The target is 4a-hydroxytetrahydrobiopterin dehydratase from Piscirickettsiaceae.

Target sequence: MNERWKLKKKPASLEARFEFNDFEKLRAFLDELAEQADLLDHHPNISFGRGHASVIIYSNSEELTEIDYALAKGIDEGFHRVTAYLQGSES

Starting nanobody, numbered sequentially along the chain: EVQLVESGGGLVQPGGSLTLSCAASGSIFDVYLMAWYRQAPGKKRELVAGIYKSGTPAYMDSVKGRFTISRDNAKNSVYLQMNSLRAEDTAVYYCTARAKLRGEPEYYDYWGQGTLVTVSS

All structures and binding effects described here are inferred by computation rather than measured.

The first step is Y32F in the binder's CDR1, where Tyr32 only grazes Asp31, Ala34 and Glu35 on a target helix. The variant is expected to be a much stronger binder and becomes the baseline. Phe32 rests against Asp31 and Glu35, and binder Arg98 gains a salt bridge to Asp31. Losing the hydroxyl may let the ring settle closer to the helix.

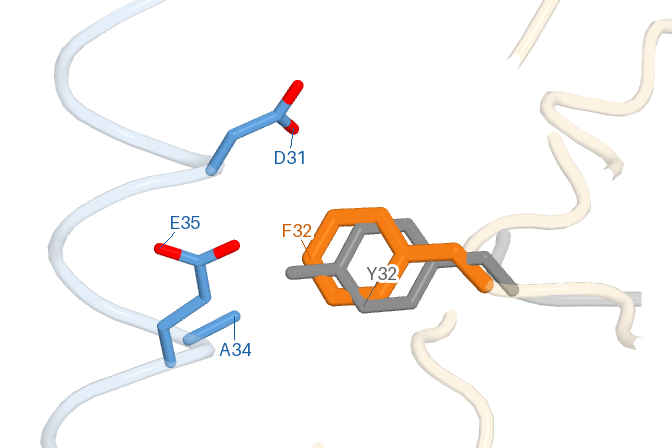
Y32F, with the old side chain in gray, the new one in orange, and target Asp31, Ala34 and Glu35 in blue. Here and below, any dashes link polar atoms that lie close in one sampled model; only those that persist from model to model count as bonds in the text.

K100R changes a CDR3 lysine that makes no lasting contact with the target. Predicted binding is about the same, so the baseline stands. Arg100 finds no partner either, which probably explains the indifference.

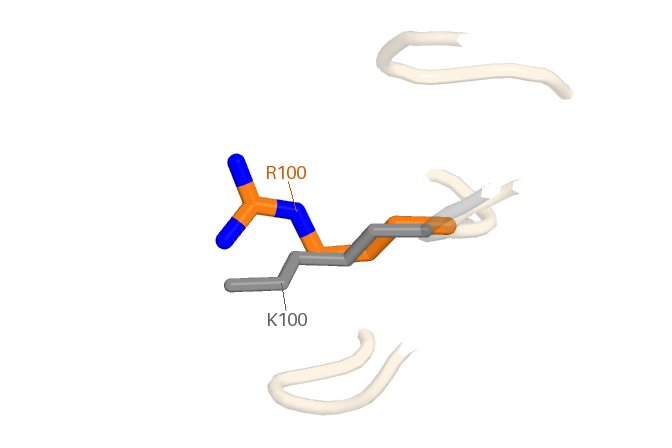
K100R, with no target residue near enough to show.

L33E replaces a CDR1 leucine that lightly touches target Arg27 and Asp31. A much weaker binder is expected, and the edit is dropped. Glu33 does form a salt bridge with Arg27, but this may not repay the cost of replacing a hydrophobic group with a negative charge near Asp31.

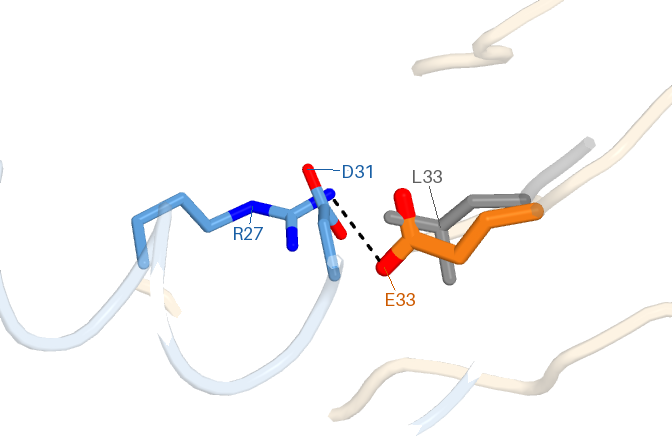
L33E beside target Arg27 and Asp31.

In CDR2, S54R lengthens a serine that brushes target Asp38 and His43. The variant is expected to bind about as well as the baseline and is not kept. Arg54 lies against Asp38 and forms a salt bridge with target Asp41, a gain perhaps offset by the cost of immobilizing a flexible side chain.

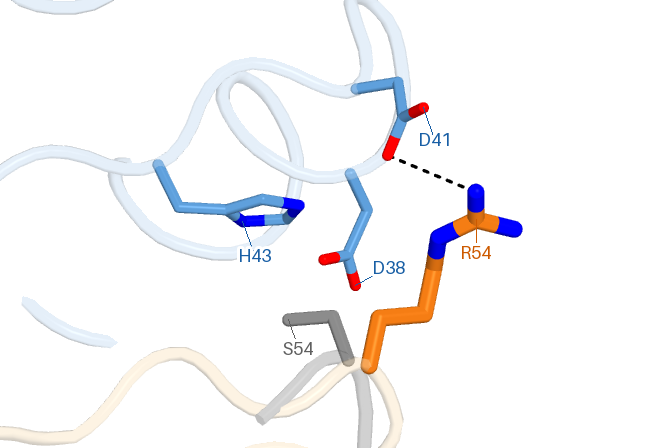
S54R with target Asp38, Asp41 and His43.

The next step, R98Y, replaces the CDR3 arginine that pairs with target Asp31 while sitting close to the like charge of target Arg27. This design is expected to be a far weaker binder, so Arg98 stays. No reliable bound arrangement emerges. The salt bridge plausibly matters more than any relief from repulsion.

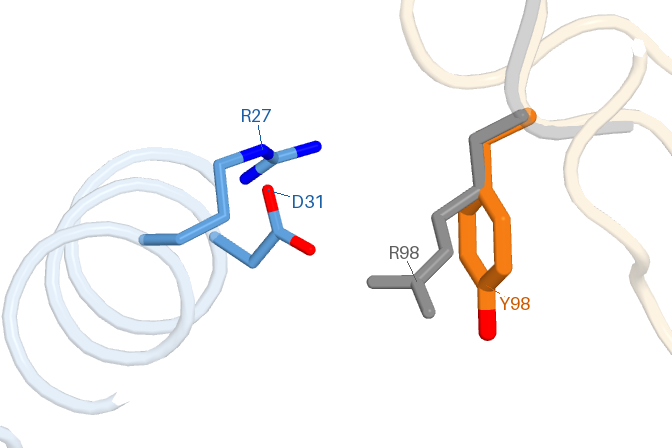
R98Y overlaid on the baseline pose, near target Arg27 and Asp31.

A58L enlarges a CDR2 alanine that sits against Ile46 and Phe48 on a target strand. The result is expected to be a much weaker binder and is set aside. Leu58 keeps those contacts and also reaches target Leu30. Its bulk may nonetheless strain the close fit against the strand.

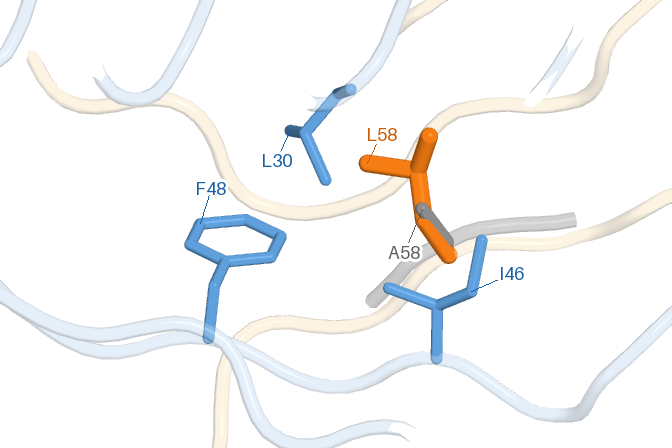
A58L among target Leu30, Ile46 and Phe48.

A58Y puts an aromatic ring in place of the same alanine, next to target Ile46 and Phe48. Again a much weaker binder is expected, and Ala58 remains. The variant cannot be placed on the target with confidence, consistent with a space too small for large side chains.

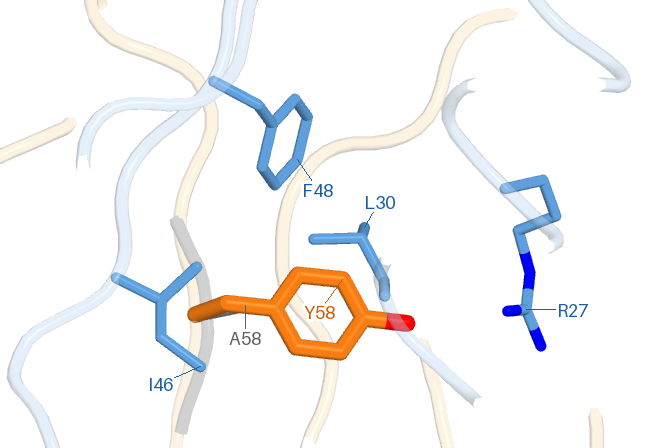
A58Y overlaid on the baseline pose, with target Arg27, Leu30, Ile46 and Phe48.

L33K introduces a positive charge where binder Leu33 skims target Arg27 and Asp31. The variant is expected to be a far weaker binder and is discarded. Its binding geometry is uncertain. Since charges of both signs fare badly, this position probably prefers a nonpolar residue.

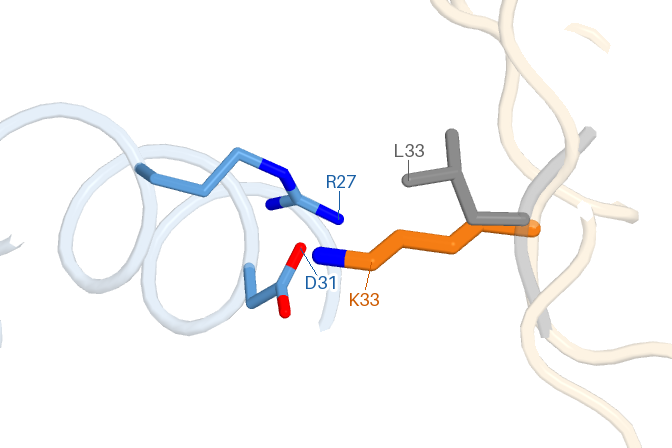
L33K overlaid on the baseline pose, beside target Arg27 and Asp31.

P57R replaces a CDR2 proline in marginal contact with target Ile46. This variant is expected to be a stronger binder, and the baseline now carries Y32F/P57R. Arg57 itself only grazes target Pro44 and Ile46, but contacts shift elsewhere. Binder Thr56 now rests on target Ala34, and binder Asp61 gains packing against target Phe48 and a hydrogen bond to its backbone. Binder Lys64 loses a hydrogen bond to target Asn45, while binder Arg98 is no longer close to target Arg27. Removing proline may let the backbone adjust, although the added charge could also contribute.

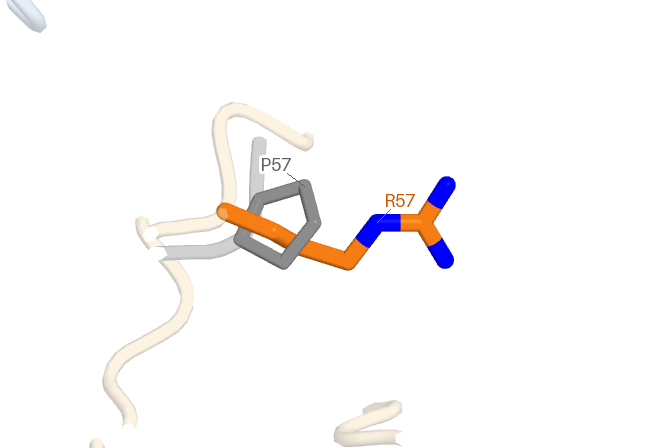
P57R, with no target residue within drawing distance.

T56P alters the neighboring threonine, which touches target Ala34 and hydrogen-bonds to His43. The prediction is for a much weaker binder, so Thr56 is retained. Pro56 leans on His43 without the hydrogen bond. Bonds from binder Tyr52 to target Arg27 and from binder Asp61 to the target Phe48 backbone also disappear, suggesting that proline both removes a useful hydroxyl and distorts CDR2.

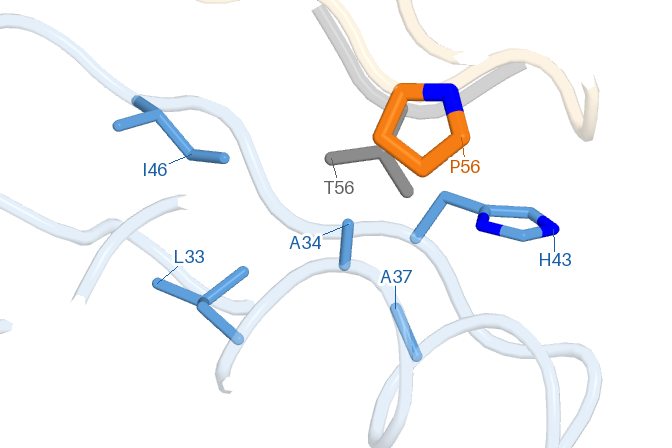
T56P with target Leu33, Ala34, Ala37, His43 and Ile46.

A58S adds a hydroxyl to the alanine facing target Ile46 and Phe48. A weaker binder is expected, though the loss is smaller than with leucine or tyrosine, and the edit is not kept. Ser58 touches the same residues. It probably fits, but at the cost of placing a polar group against a hydrophobic surface.

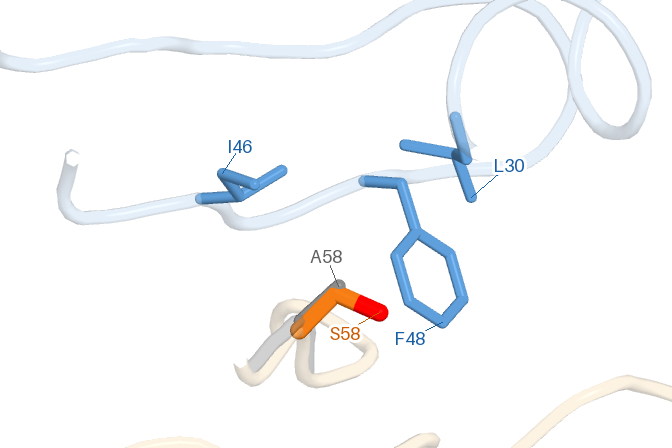
A58S among target Leu30, Ile46 and Phe48.

Y52L replaces a CDR2 tyrosine that lies on target Leu30, Asp31 and Ala34 and hydrogen-bonds to Arg27, Asp31 and the backbone of Leu30 and Asp31. The variant is expected to be a much weaker binder, leaving the baseline unchanged. No dependable complex is predicted. Leucine has neither the flat ring nor the hydroxyl, so it likely cannot anchor the binder on this helix.

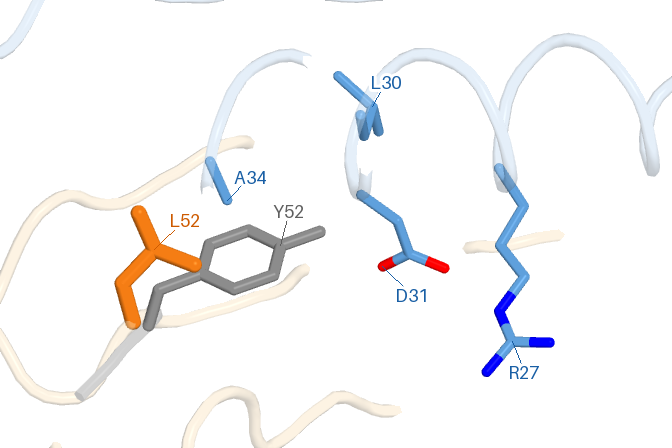
Y52L overlaid on the baseline pose, with target Arg27, Leu30, Asp31 and Ala34.

L33I swaps binder Leu33, in light contact with target Arg27 and Asp31, for its isomer. This step is expected to give a weaker binder, and leucine stays. Ile33 brushes only Arg27, and binder Arg98 is again near that residue's positive charge. The penalty is milder than for charged replacements, suggesting that both hydrophobicity and shape matter.

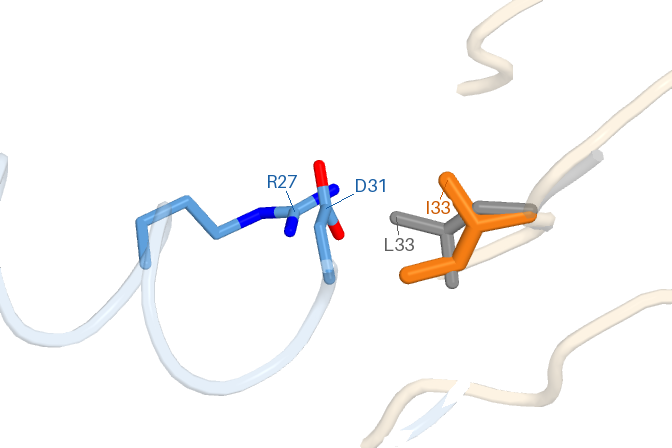
L33I beside target Arg27 and Asp31.

S54R is now tried on the Y32F/P57R baseline, where Ser54 rests against target Asp38. No appreciable change in binding is expected, and serine is kept. Arg54 maintains that contact, this time without the salt bridge to Asp41. The position appears to tolerate arginine without benefiting from it.

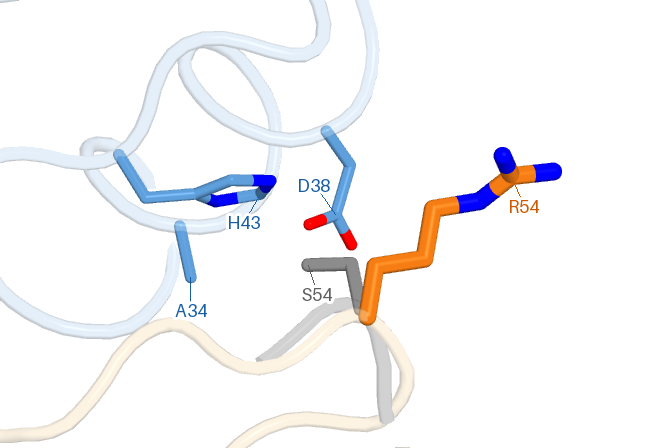
S54R with target Ala34, Asp38 and His43.

Y59L changes a CDR2 residue whose backbone hydrogen-bonds to the backbone of target Ile46 and Phe48. The variant is expected to be a comparable binder and is not adopted. Leu59 preserves the bonds, and binder Ala58 gains contact with target Leu30. Pairing through the main chain presumably makes the side chain less important.

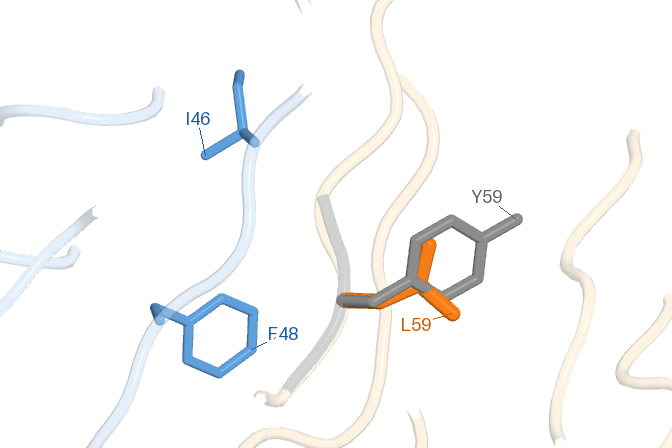
Y59L alongside target Ile46 and Phe48.

In CDR1, F29T replaces a phenylalanine with no persistent target contact. Expected binding hardly changes, and the baseline holds. Thr29 also stays clear of the target, so this position seems to contribute little to the interface.

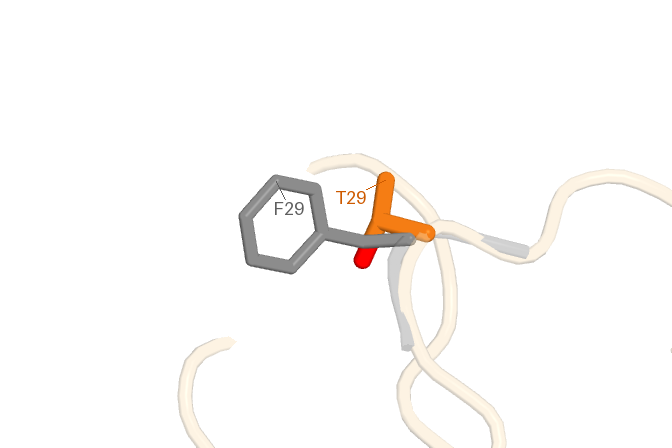
F29T, with no target residue close enough to appear.

R57K exchanges binder Arg57, at the fringe of target Pro44 and Ile46, for another basic residue. An about equally strong binder is expected, so Arg57 remains. Lys57 makes the same faint contacts. The earlier gain thus seems not to require arginine, but since both residues are positive and more flexible than proline, those two explanations remain unresolved.

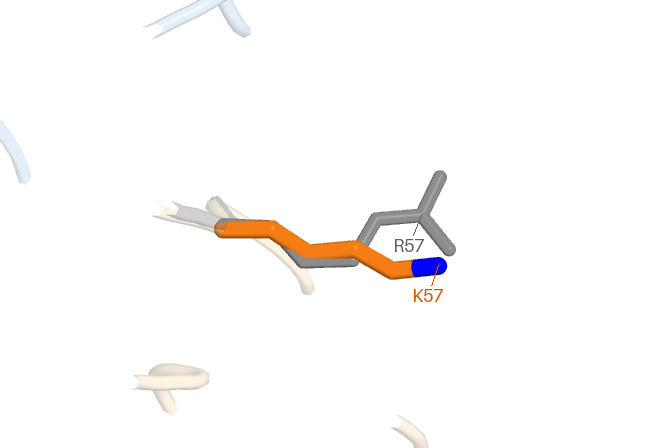
R57K, with no target residue near enough to draw.

The best design overall is Y32F/P57R, which has a confidently modelled interface and is expected to be a much stronger binder than the starting nanobody.

Final sequence: EVQLVESGGGLVQPGGSLTLSCAASGSIFDVFLMAWYRQAPGKKRELVAGIYKSGTRAYMDSVKGRFTISRDNAKNSVYLQMNSLRAEDTAVYYCTARAKLRGEPEYYDYWGQGTLVTVSS

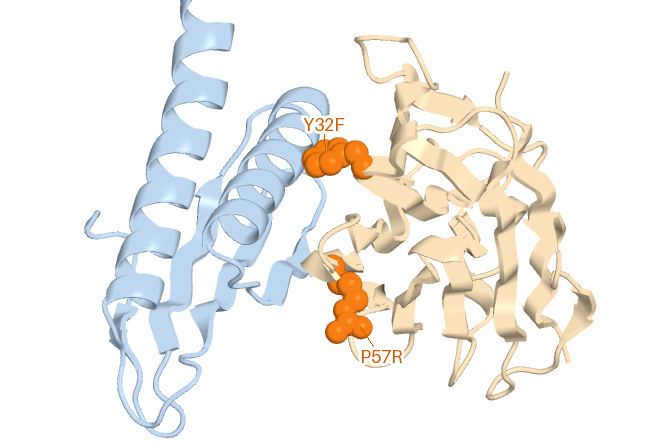
The final complex, with the target in pale blue, the binder in pale orange, and the Y32F/P57R side chains as orange spheres.

The predictions favor a binder that engages both the target helix around Asp31 and the strand from Ile46 to Phe48. Against the helix, they favor phenylalanine over tyrosine at binder position 32, the ring and hydroxyl of Tyr52, and Arg98 as a charge partner for target Asp31. Binder position 33 does best with leucine despite its slight contact, and Thr56 supplies a hydrogen bond to His43 in a target loop.

Along the strand, the favored arrangement pairs the backbone of binder residues 59 and 61 with the target's, keeps a small nonpolar alanine at 58, and has arginine or lysine rather than proline at 57. Framework residues Tyr37, Leu47 and Met60 cover the hydrophobic patch of target Phe23 and Phe48, although no step tests them.

The changes to avoid, by these predictions, are bulk or polarity at binder position 58, charge or altered branching at 33, proline at 56, and loss of Tyr52 or Arg98. The edits tried at 29, 54, 59 and 100 make little difference, and a new salt bridge or extra packing contact does not by itself predict a stronger binder.